# Side-chain recognition between a nanobody and barstar

The target was barstar, the barnase inhibitor, from Pseudonocardiaceae: MPADDQVDAVVDEVKARGAFPHVLDGSQVRDKVGALEAISAALSFPDYFGGNLDALYDCLRDLSWLQAGEHVLIWVGAEGLRAADPKAFSAIEGTLRDACEAANVARPLSVVFTD

The starting binder was a nanobody of 126 residues: EVQLLESGGGEVQPGGSLRLSCAASGFTFSDYSMSWYRQAPGKQREWVSTILIGASDNYAESVKGRFTISRDNAKNTLYLQMSSLRAEDTAVYYCAASLFFYVGLRGPPESWMDYWGQGTLVTVKP

Computed backbone of the complex, before any changes:
């Protein structure tokens, strides 16, 4: 199945459940700095974002600049980072998971990793 | 042919423990995220837990702290260790596999699962 069709299907399913999709193009993401920048762009982080894992966690738990409702980060090509910098991938994934598990009643976060 | 075969279900008293297994064949197990779902009598099937290929795990709030998901890629087997079982945990438990890696409080949509098992019944006696 072509990668573009797969991403479109995921976006459609996210919209169908009443959630807001945010696509992260992971094709150029190869390290922690790149990942933090890409996540920041995909979720429209405010200018005060500090560019580190603690700041990432705080922003992911906040999301007050976005519409109320569920937000889904769709990381396309996540294997690229996992292969290039597995330590950074593990740290980013852990931070994303912790943020998703933290209760945010107004703006729950979910994350999908695709290849 | 792809198969997911659940086992380990049975009857248990409240507060008891069970360990479920899901034996996988017919696909590259280590490339898939694995999930447990359950369906209580008269209810919709609900997500229980997901484990990604790197052993990151996530749980529905109702089972967090009581259930532990794990996988053994060498044995192509998914596990669910259930403890402190309650009457409301009575359900048919299904394993499922997906190429999508999903993390969230509400679990992945069922439509994202590529393969499903047939289920194993867990009964927590009153």
């Amino acid at each position: 199945m072509p990668a573009d069709d797969q991403v479109d299907a995921v976006v459609d399913e996210v919209k169908a459940r009443g959630a807001f999709p945010h696509v992260l193009d992971g094709s150029q993401v190869r390290d922690k700095v790149g990942a933090l920048e890409a996540i920041s762009a995909a979720l429209s982080f405010p200018d005060y974002f500090g560019g580190n894992l603690d700041a990432l966690y705080d922003c992911l738990r906040d999301l007050s600049w976005l519409q109320a409702g569920e937000h889904v980060l769709i990381w396309v090509g996540a294997e690229g980072l996992r292969a290039a910098d597995p330590k950074a991938f593990s740290a980013i994934e852990g931070t994303l998971r912790d943020a998703c598990e933290a209760a945010n009643v107004a703006r729950p976060l979910s994350v999908v990793f695709t290849d | 042919e792809v198969q997911l075969l659940e086992s380990g279900g049975g009857e248990v008293q409240p507060g008891g423990s069970l360990r479920l297994s899901c034996a996988a064949s017919g696909f590259t197990f280590s490339d898939y995220s694995m999930s447990w779902y359950r369906q209580a009598p008269g209810k919709q099937r609900e997500w229980v837990s997901t484990i990604l290929i790197g052993a990151s795990d996530n749980y529905a709030e109702s089972v967090k702290g009581r259930f532990t998901i794990s996988r053994d890629n060498a044995k192509n087997t998914l596990y669910l260790q259930m403890s402190s079982l309650r009457a409301e945990d009575t359900a048919v438990y299904y394993c499922a596999a997906s190429l999508f890696f999903y993390v969230g409080l509400r679990g992945p949509p069922e439509s994202w699962m590529d393969y499903w098992g047939q289920g194993t019944l867990v009964t927590v006696k009153p």

The site centred on a target strand, S110 to T114, flanked by helices bearing Q6, V10, E13 and R17 on one side and E93 to C100 on the other. The binder's CDR3 loop lay along this strand, its F101 and V103 making backbone hydrogen bonds with target F113 and V111. Residues are numbered sequentially along each chain, without an antibody numbering scheme.

All structures and binding effects described here, however plausible, were computed rather than measured. Each step compared one change with the current lead, initially the starting binder.

## 1. P108W

Binder P108, in CDR3, only grazed target R17. Taken alone, the P108W variant was predicted to bind less tightly than the current lead, and it was set aside. The tryptophan could not be placed reliably, so contacts did not explain the loss.

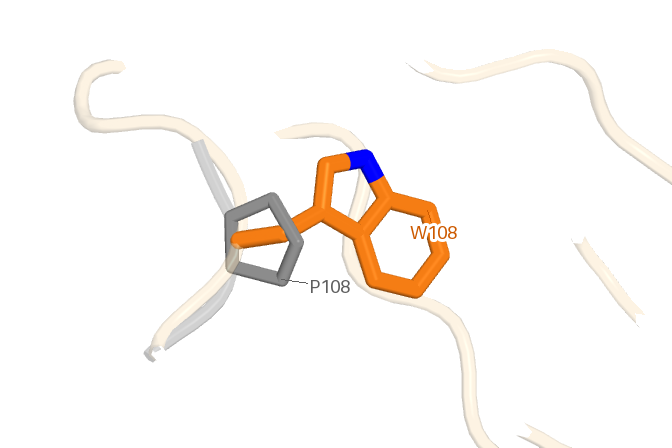
P108W overlaid on the earlier pose, with the old side chain gray and the new one orange; target residues, blue in other close-ups, are too distant to appear. Only one of the repeated predictions is pictured each time, with dashes for its possible hydrogen bonds; a bond that most other predictions lack is treated as absent in the text.

## 2. F100T

Binder F100, in CDR3, rested against target Q6, V10, V112 and T114. The prediction classed F100T as affinity-neutral, and it was not kept. The variant's pose was uncertain, but the result suggested that the aromatic ring was dispensable.

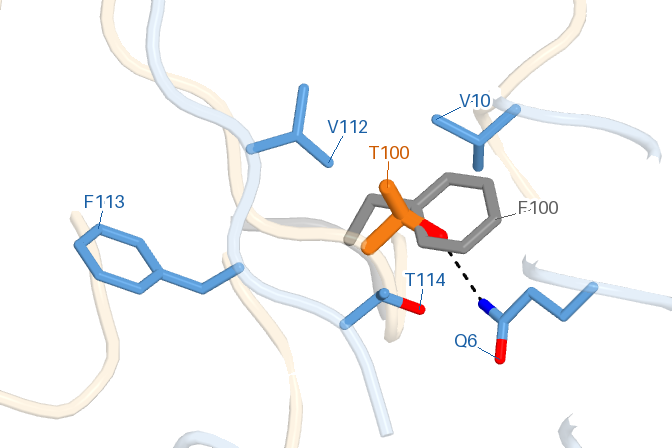
F100T beside target Q6, V10, V112, F113 and T114.

## 3. F100V

The same phenylalanine, lying across the target's helix and strand, was changed to valine. Modelled binding improved, and the variant became the current lead. Valine retained only the contact with target Q6, so contacts alone did not explain the gain. Since the similarly shaped but polar threonine had been neutral, the position may have preferred a compact, nonpolar group.

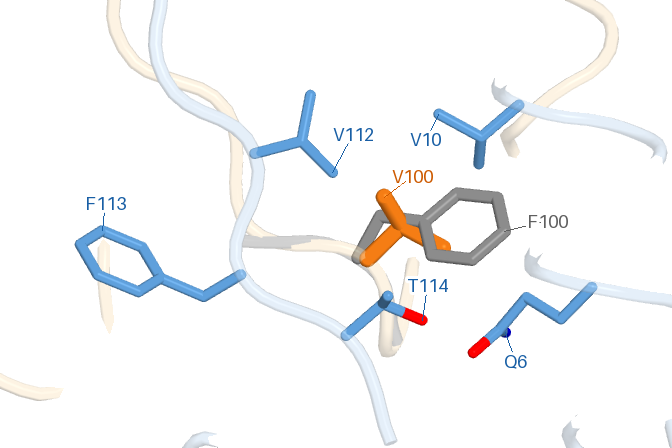
F100V beside target Q6, V10, V112, F113 and T114.

## 4. V103F

Binder V103, in CDR3, touched target R97 and C100 and bonded to the backbone of target V111. According to the structural model, V103F left binding about the same, and valine stayed. The ring added contacts with target E93, L96, V111 and F113, and the backbone bond survived. The cost of accommodating it perhaps offset the extra packing.

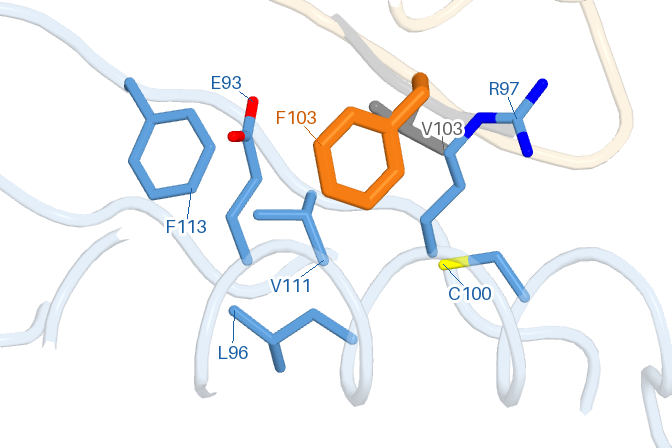
V103F among target E93, L96, R97, C100, V111 and F113.

## 5. F101Q

Binder F101, in CDR3, lay against target F113 and paired with its backbone. Per the model, F101Q probably enhanced recognition, and it was carried forward. Glutamine preserved both interactions, while binder I53 gained contact with target R82 and binder P109 lost contact with target E13. Backbone pairing needs no ring, and a polar side chain may have better suited the neighbourhood of R82.

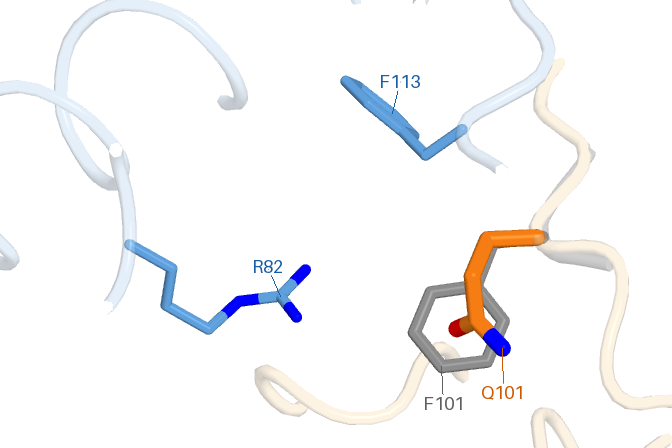
F101Q beside target R82 and F113.

## 6. L52F

Binder L52, in CDR2, made only glancing contact with target E93. On its own, L52F was expected to loosen binding, and it was dropped. Phenylalanine reached target R97, but binder S56 lost its hydrogen bond to that arginine and binder I53 parted from target R82. The ring probably disturbed its neighbours in the loop.

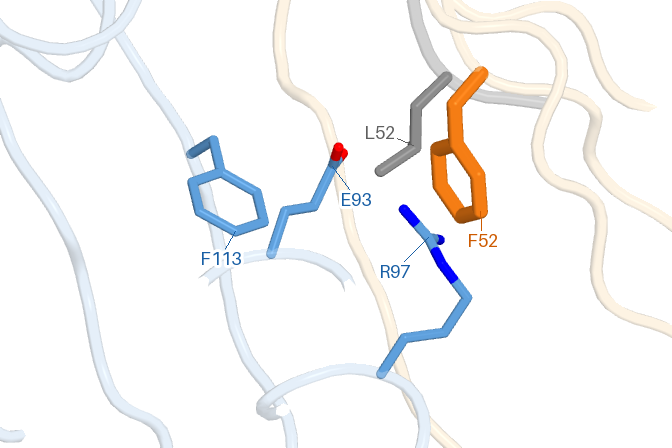
L52F beside target E93, R97 and F113.

## 7. L52V

The same leucine, at the fringe of target E93, was shortened to valine. L52V was classed as affinity-reducing in the prediction, and leucine remained. Valine made no lasting target contact. With both a larger and a smaller residue disfavored, leucine's size and shape seemed to fit this position.

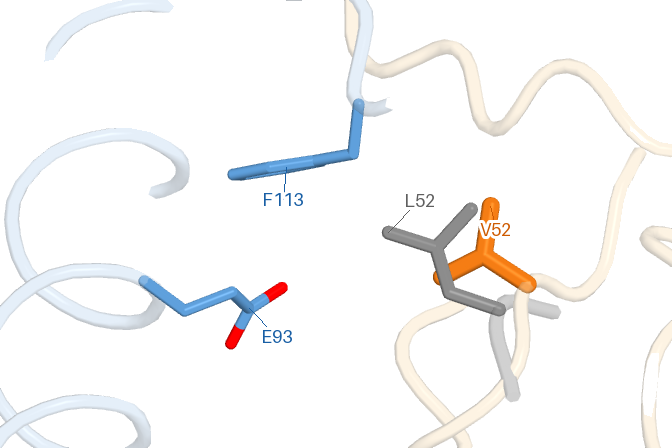
L52V beside target E93 and F113.

## 8. I53R

Binder I53, in CDR2, leaned on target R82. With I53R, computed binding held, and the current lead stood. The arginine still touched R82 and formed a salt bridge with target E79, while binder P109 regained target E13. Repulsion between the two arginines may have cancelled the benefit of the bridge.

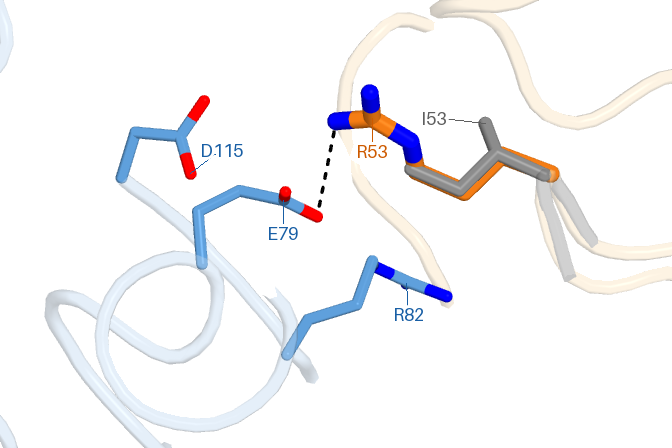
I53R beside target E79, R82 and D115.

## 9. Y102W

Binder Y102, in CDR3, sat against target S110 and hydrogen-bonded to it. In the structural model, Y102W decreased binding, and it was discarded. Tryptophan spread over target R17, V72, S110 and V112 but lacked the hydrogen bond. That polar interaction was apparently worth more than the broader contact.

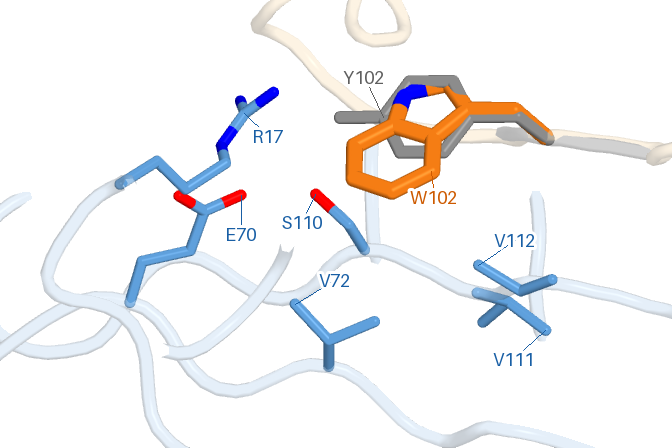
Y102W among target R17, E70, V72 and S110 to V112.

## 10. R106Q

Binder R106, in CDR3, formed a salt bridge with target E70 while lying near the positive target R17. R106Q probably left recognition intact, by the model's account, and was not adopted. Glutamine had no stable partner on the target. Removing an attraction and a repulsion together may have left the balance unchanged.

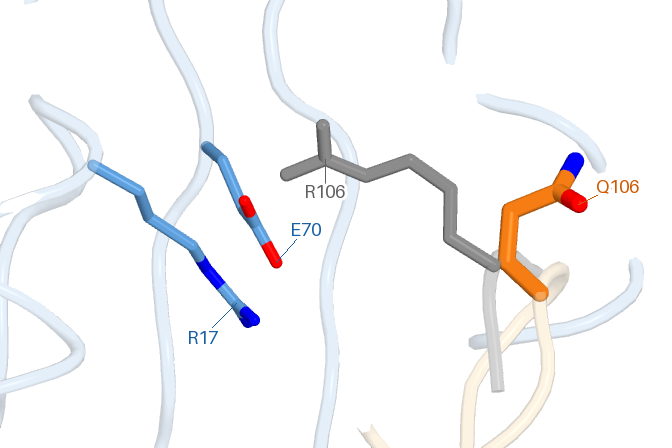
R106Q beside target R17 and E70.

## 11. S56W

Binder S56, in CDR2, hydrogen-bonded to target R97. Taken alone, the S56W variant was predicted to bind far more tightly, and it became the current lead.

Tryptophan settled against target E93, L96, R97, C100, V111 and F113, between helix and strand. Binder D57 gained a salt bridge with target R97, and binder Y102 gained a hydrogen bond to target E70 and contact with target V112. Binder V103 gave up target R97 and C100, and binder L105 left target A103. The likely main cause was that the broad indole ring covered a largely nonpolar pocket which serine was too small to fill.

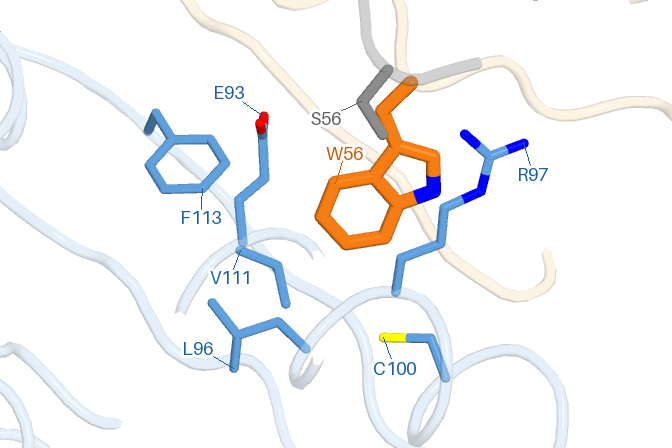
S56W among target E93, L96, R97, C100, V111 and F113.

## 12. V103L

Binder V103 now contributed only its backbone bond to target V111. The prediction classed V103L as strongly affinity-reducing, and valine was retained. Leucine kept the bond and reached target R97, V111 and F113, but binder W56 lost target E93 and L96, and binder L52 lost target F113. Phenylalanine had been tolerated here before W56 was present, so the penalty probably arose from two side chains competing for one pocket.

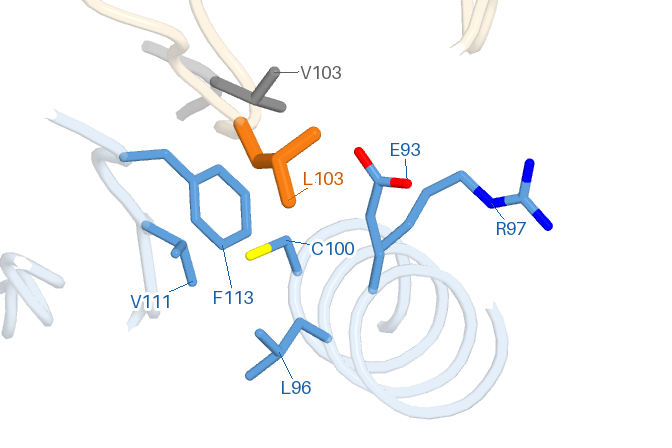
V103L among target E93, L96, R97, C100, V111 and F113.

## 13. R106T

Binder R106 still bridged to target E70 and, despite their like charges, now lay against target R17 and bonded to its backbone. With R106T, modelled binding held steady, and arginine stayed. Threonine made no persistent contact, and binder G107 and P109 also lost their hold on target R17. Binder Y102 switched its hydrogen bond from target E70 to R17, which, together with reduced repulsion, may have compensated.

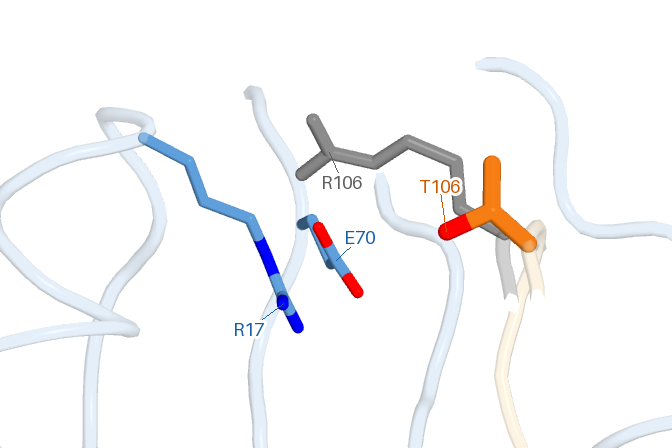
R106T beside target R17 and E70.

## 14. W56D

Binder W56 filled the pocket between the target's helix and strand. According to the structural model, W56D greatly decreased binding, and it was rejected. Aspartate formed a salt bridge with target R97, but binder D57 lost its own, and the new charge lay near the negative target E93. Binder V103 returned to target R97 and C100. Neither interaction seemed able to replace the packing of the ring.

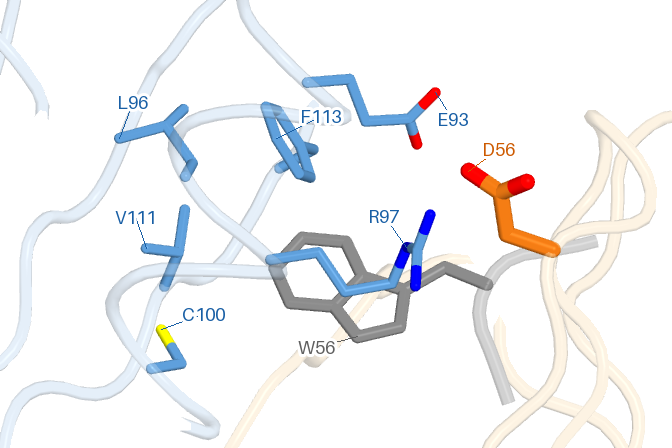
W56D among target E93, L96, R97, C100, V111 and F113.

## 15. W56E

The same pocket-filling tryptophan was changed to glutamate. Per the model, W56E probably impaired recognition severely, and tryptophan stayed. Glutamate touched only target E93 and R97, and binder D57 again lost its salt bridge. The longer acid presumably shared aspartate's drawbacks, namely repulsion from E93 and poor coverage of the nonpolar surface.

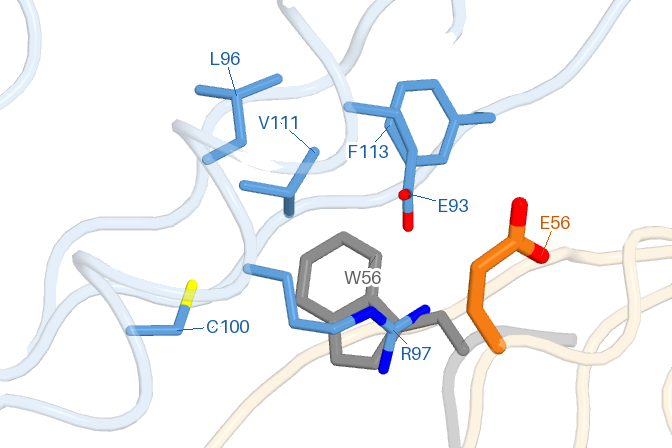
W56E among target E93, L96, R97, C100, V111 and F113.

## 16. G104T

Binder G104, in CDR3, scarcely brushed target S110. By itself, G104T was expected to weaken binding greatly, and glycine was kept. The binder shifted, bringing threonine against target D115, while binder V100 lost target V10 and binder Y102 lost target E70 and S110. Glycine probably permitted a backbone shape or close approach that a branched residue could not.

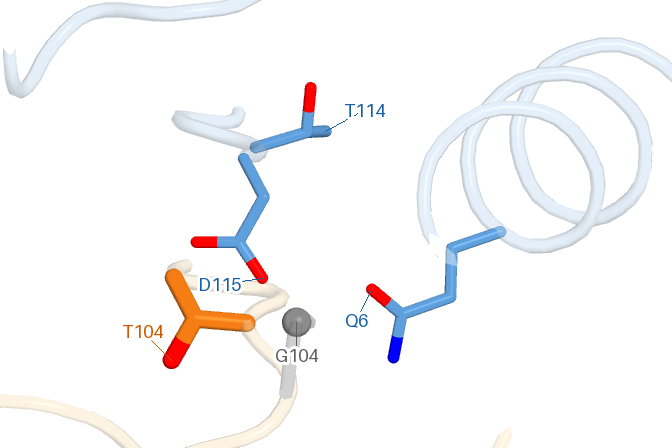
G104T beside target Q6, T114 and D115, with the old binder overlaid on the new pose.

## The best design and what the target preferred

The best design combined S56W, F100V and F101Q and was predicted to bind far better than the start, with a confidently modelled interface.

Its sequence was: EVQLLESGGGEVQPGGSLRLSCAASGFTFSDYSMSWYRQAPGKQREWVSTILIGAWDNYAESVKGRFTISRDNAKNTLYLQMSSLRAEDTAVYYCAASLVQYVGLRGPPESWMDYWGQGTLVTVKP

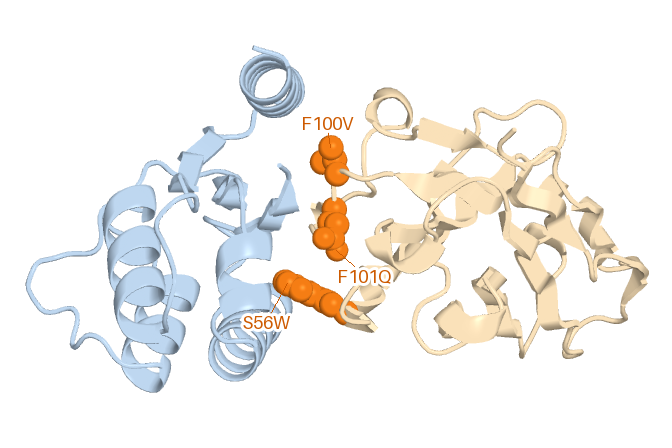
The final complex, with the target pale blue, the binder pale orange and the side chains that differ from the start as orange spheres.

The predictions favored, above all, tryptophan at binder position 56, in the pocket lined by target L96, C100, V111 and F113, with binder D57 pairing with target R97 alongside. They also favored a CDR3 bonded to the target strand through the backbones of positions 101 and 103, with compact valine at 100, polar glutamine at 101 and hydrogen-bonding tyrosine at 102. Binder P109 and W112, never varied, covered the target helix from V10 to R17. Charge at binder positions 53 and 106 made little predicted difference, probably because each faced target charges of both signs.

The changes to avoid, by these predictions, were an acid at binder position 56, extra bulk at 103 once W56 occupied the pocket, threonine in place of G104, tryptophan at 102 or 108, and either phenylalanine or valine in place of L52.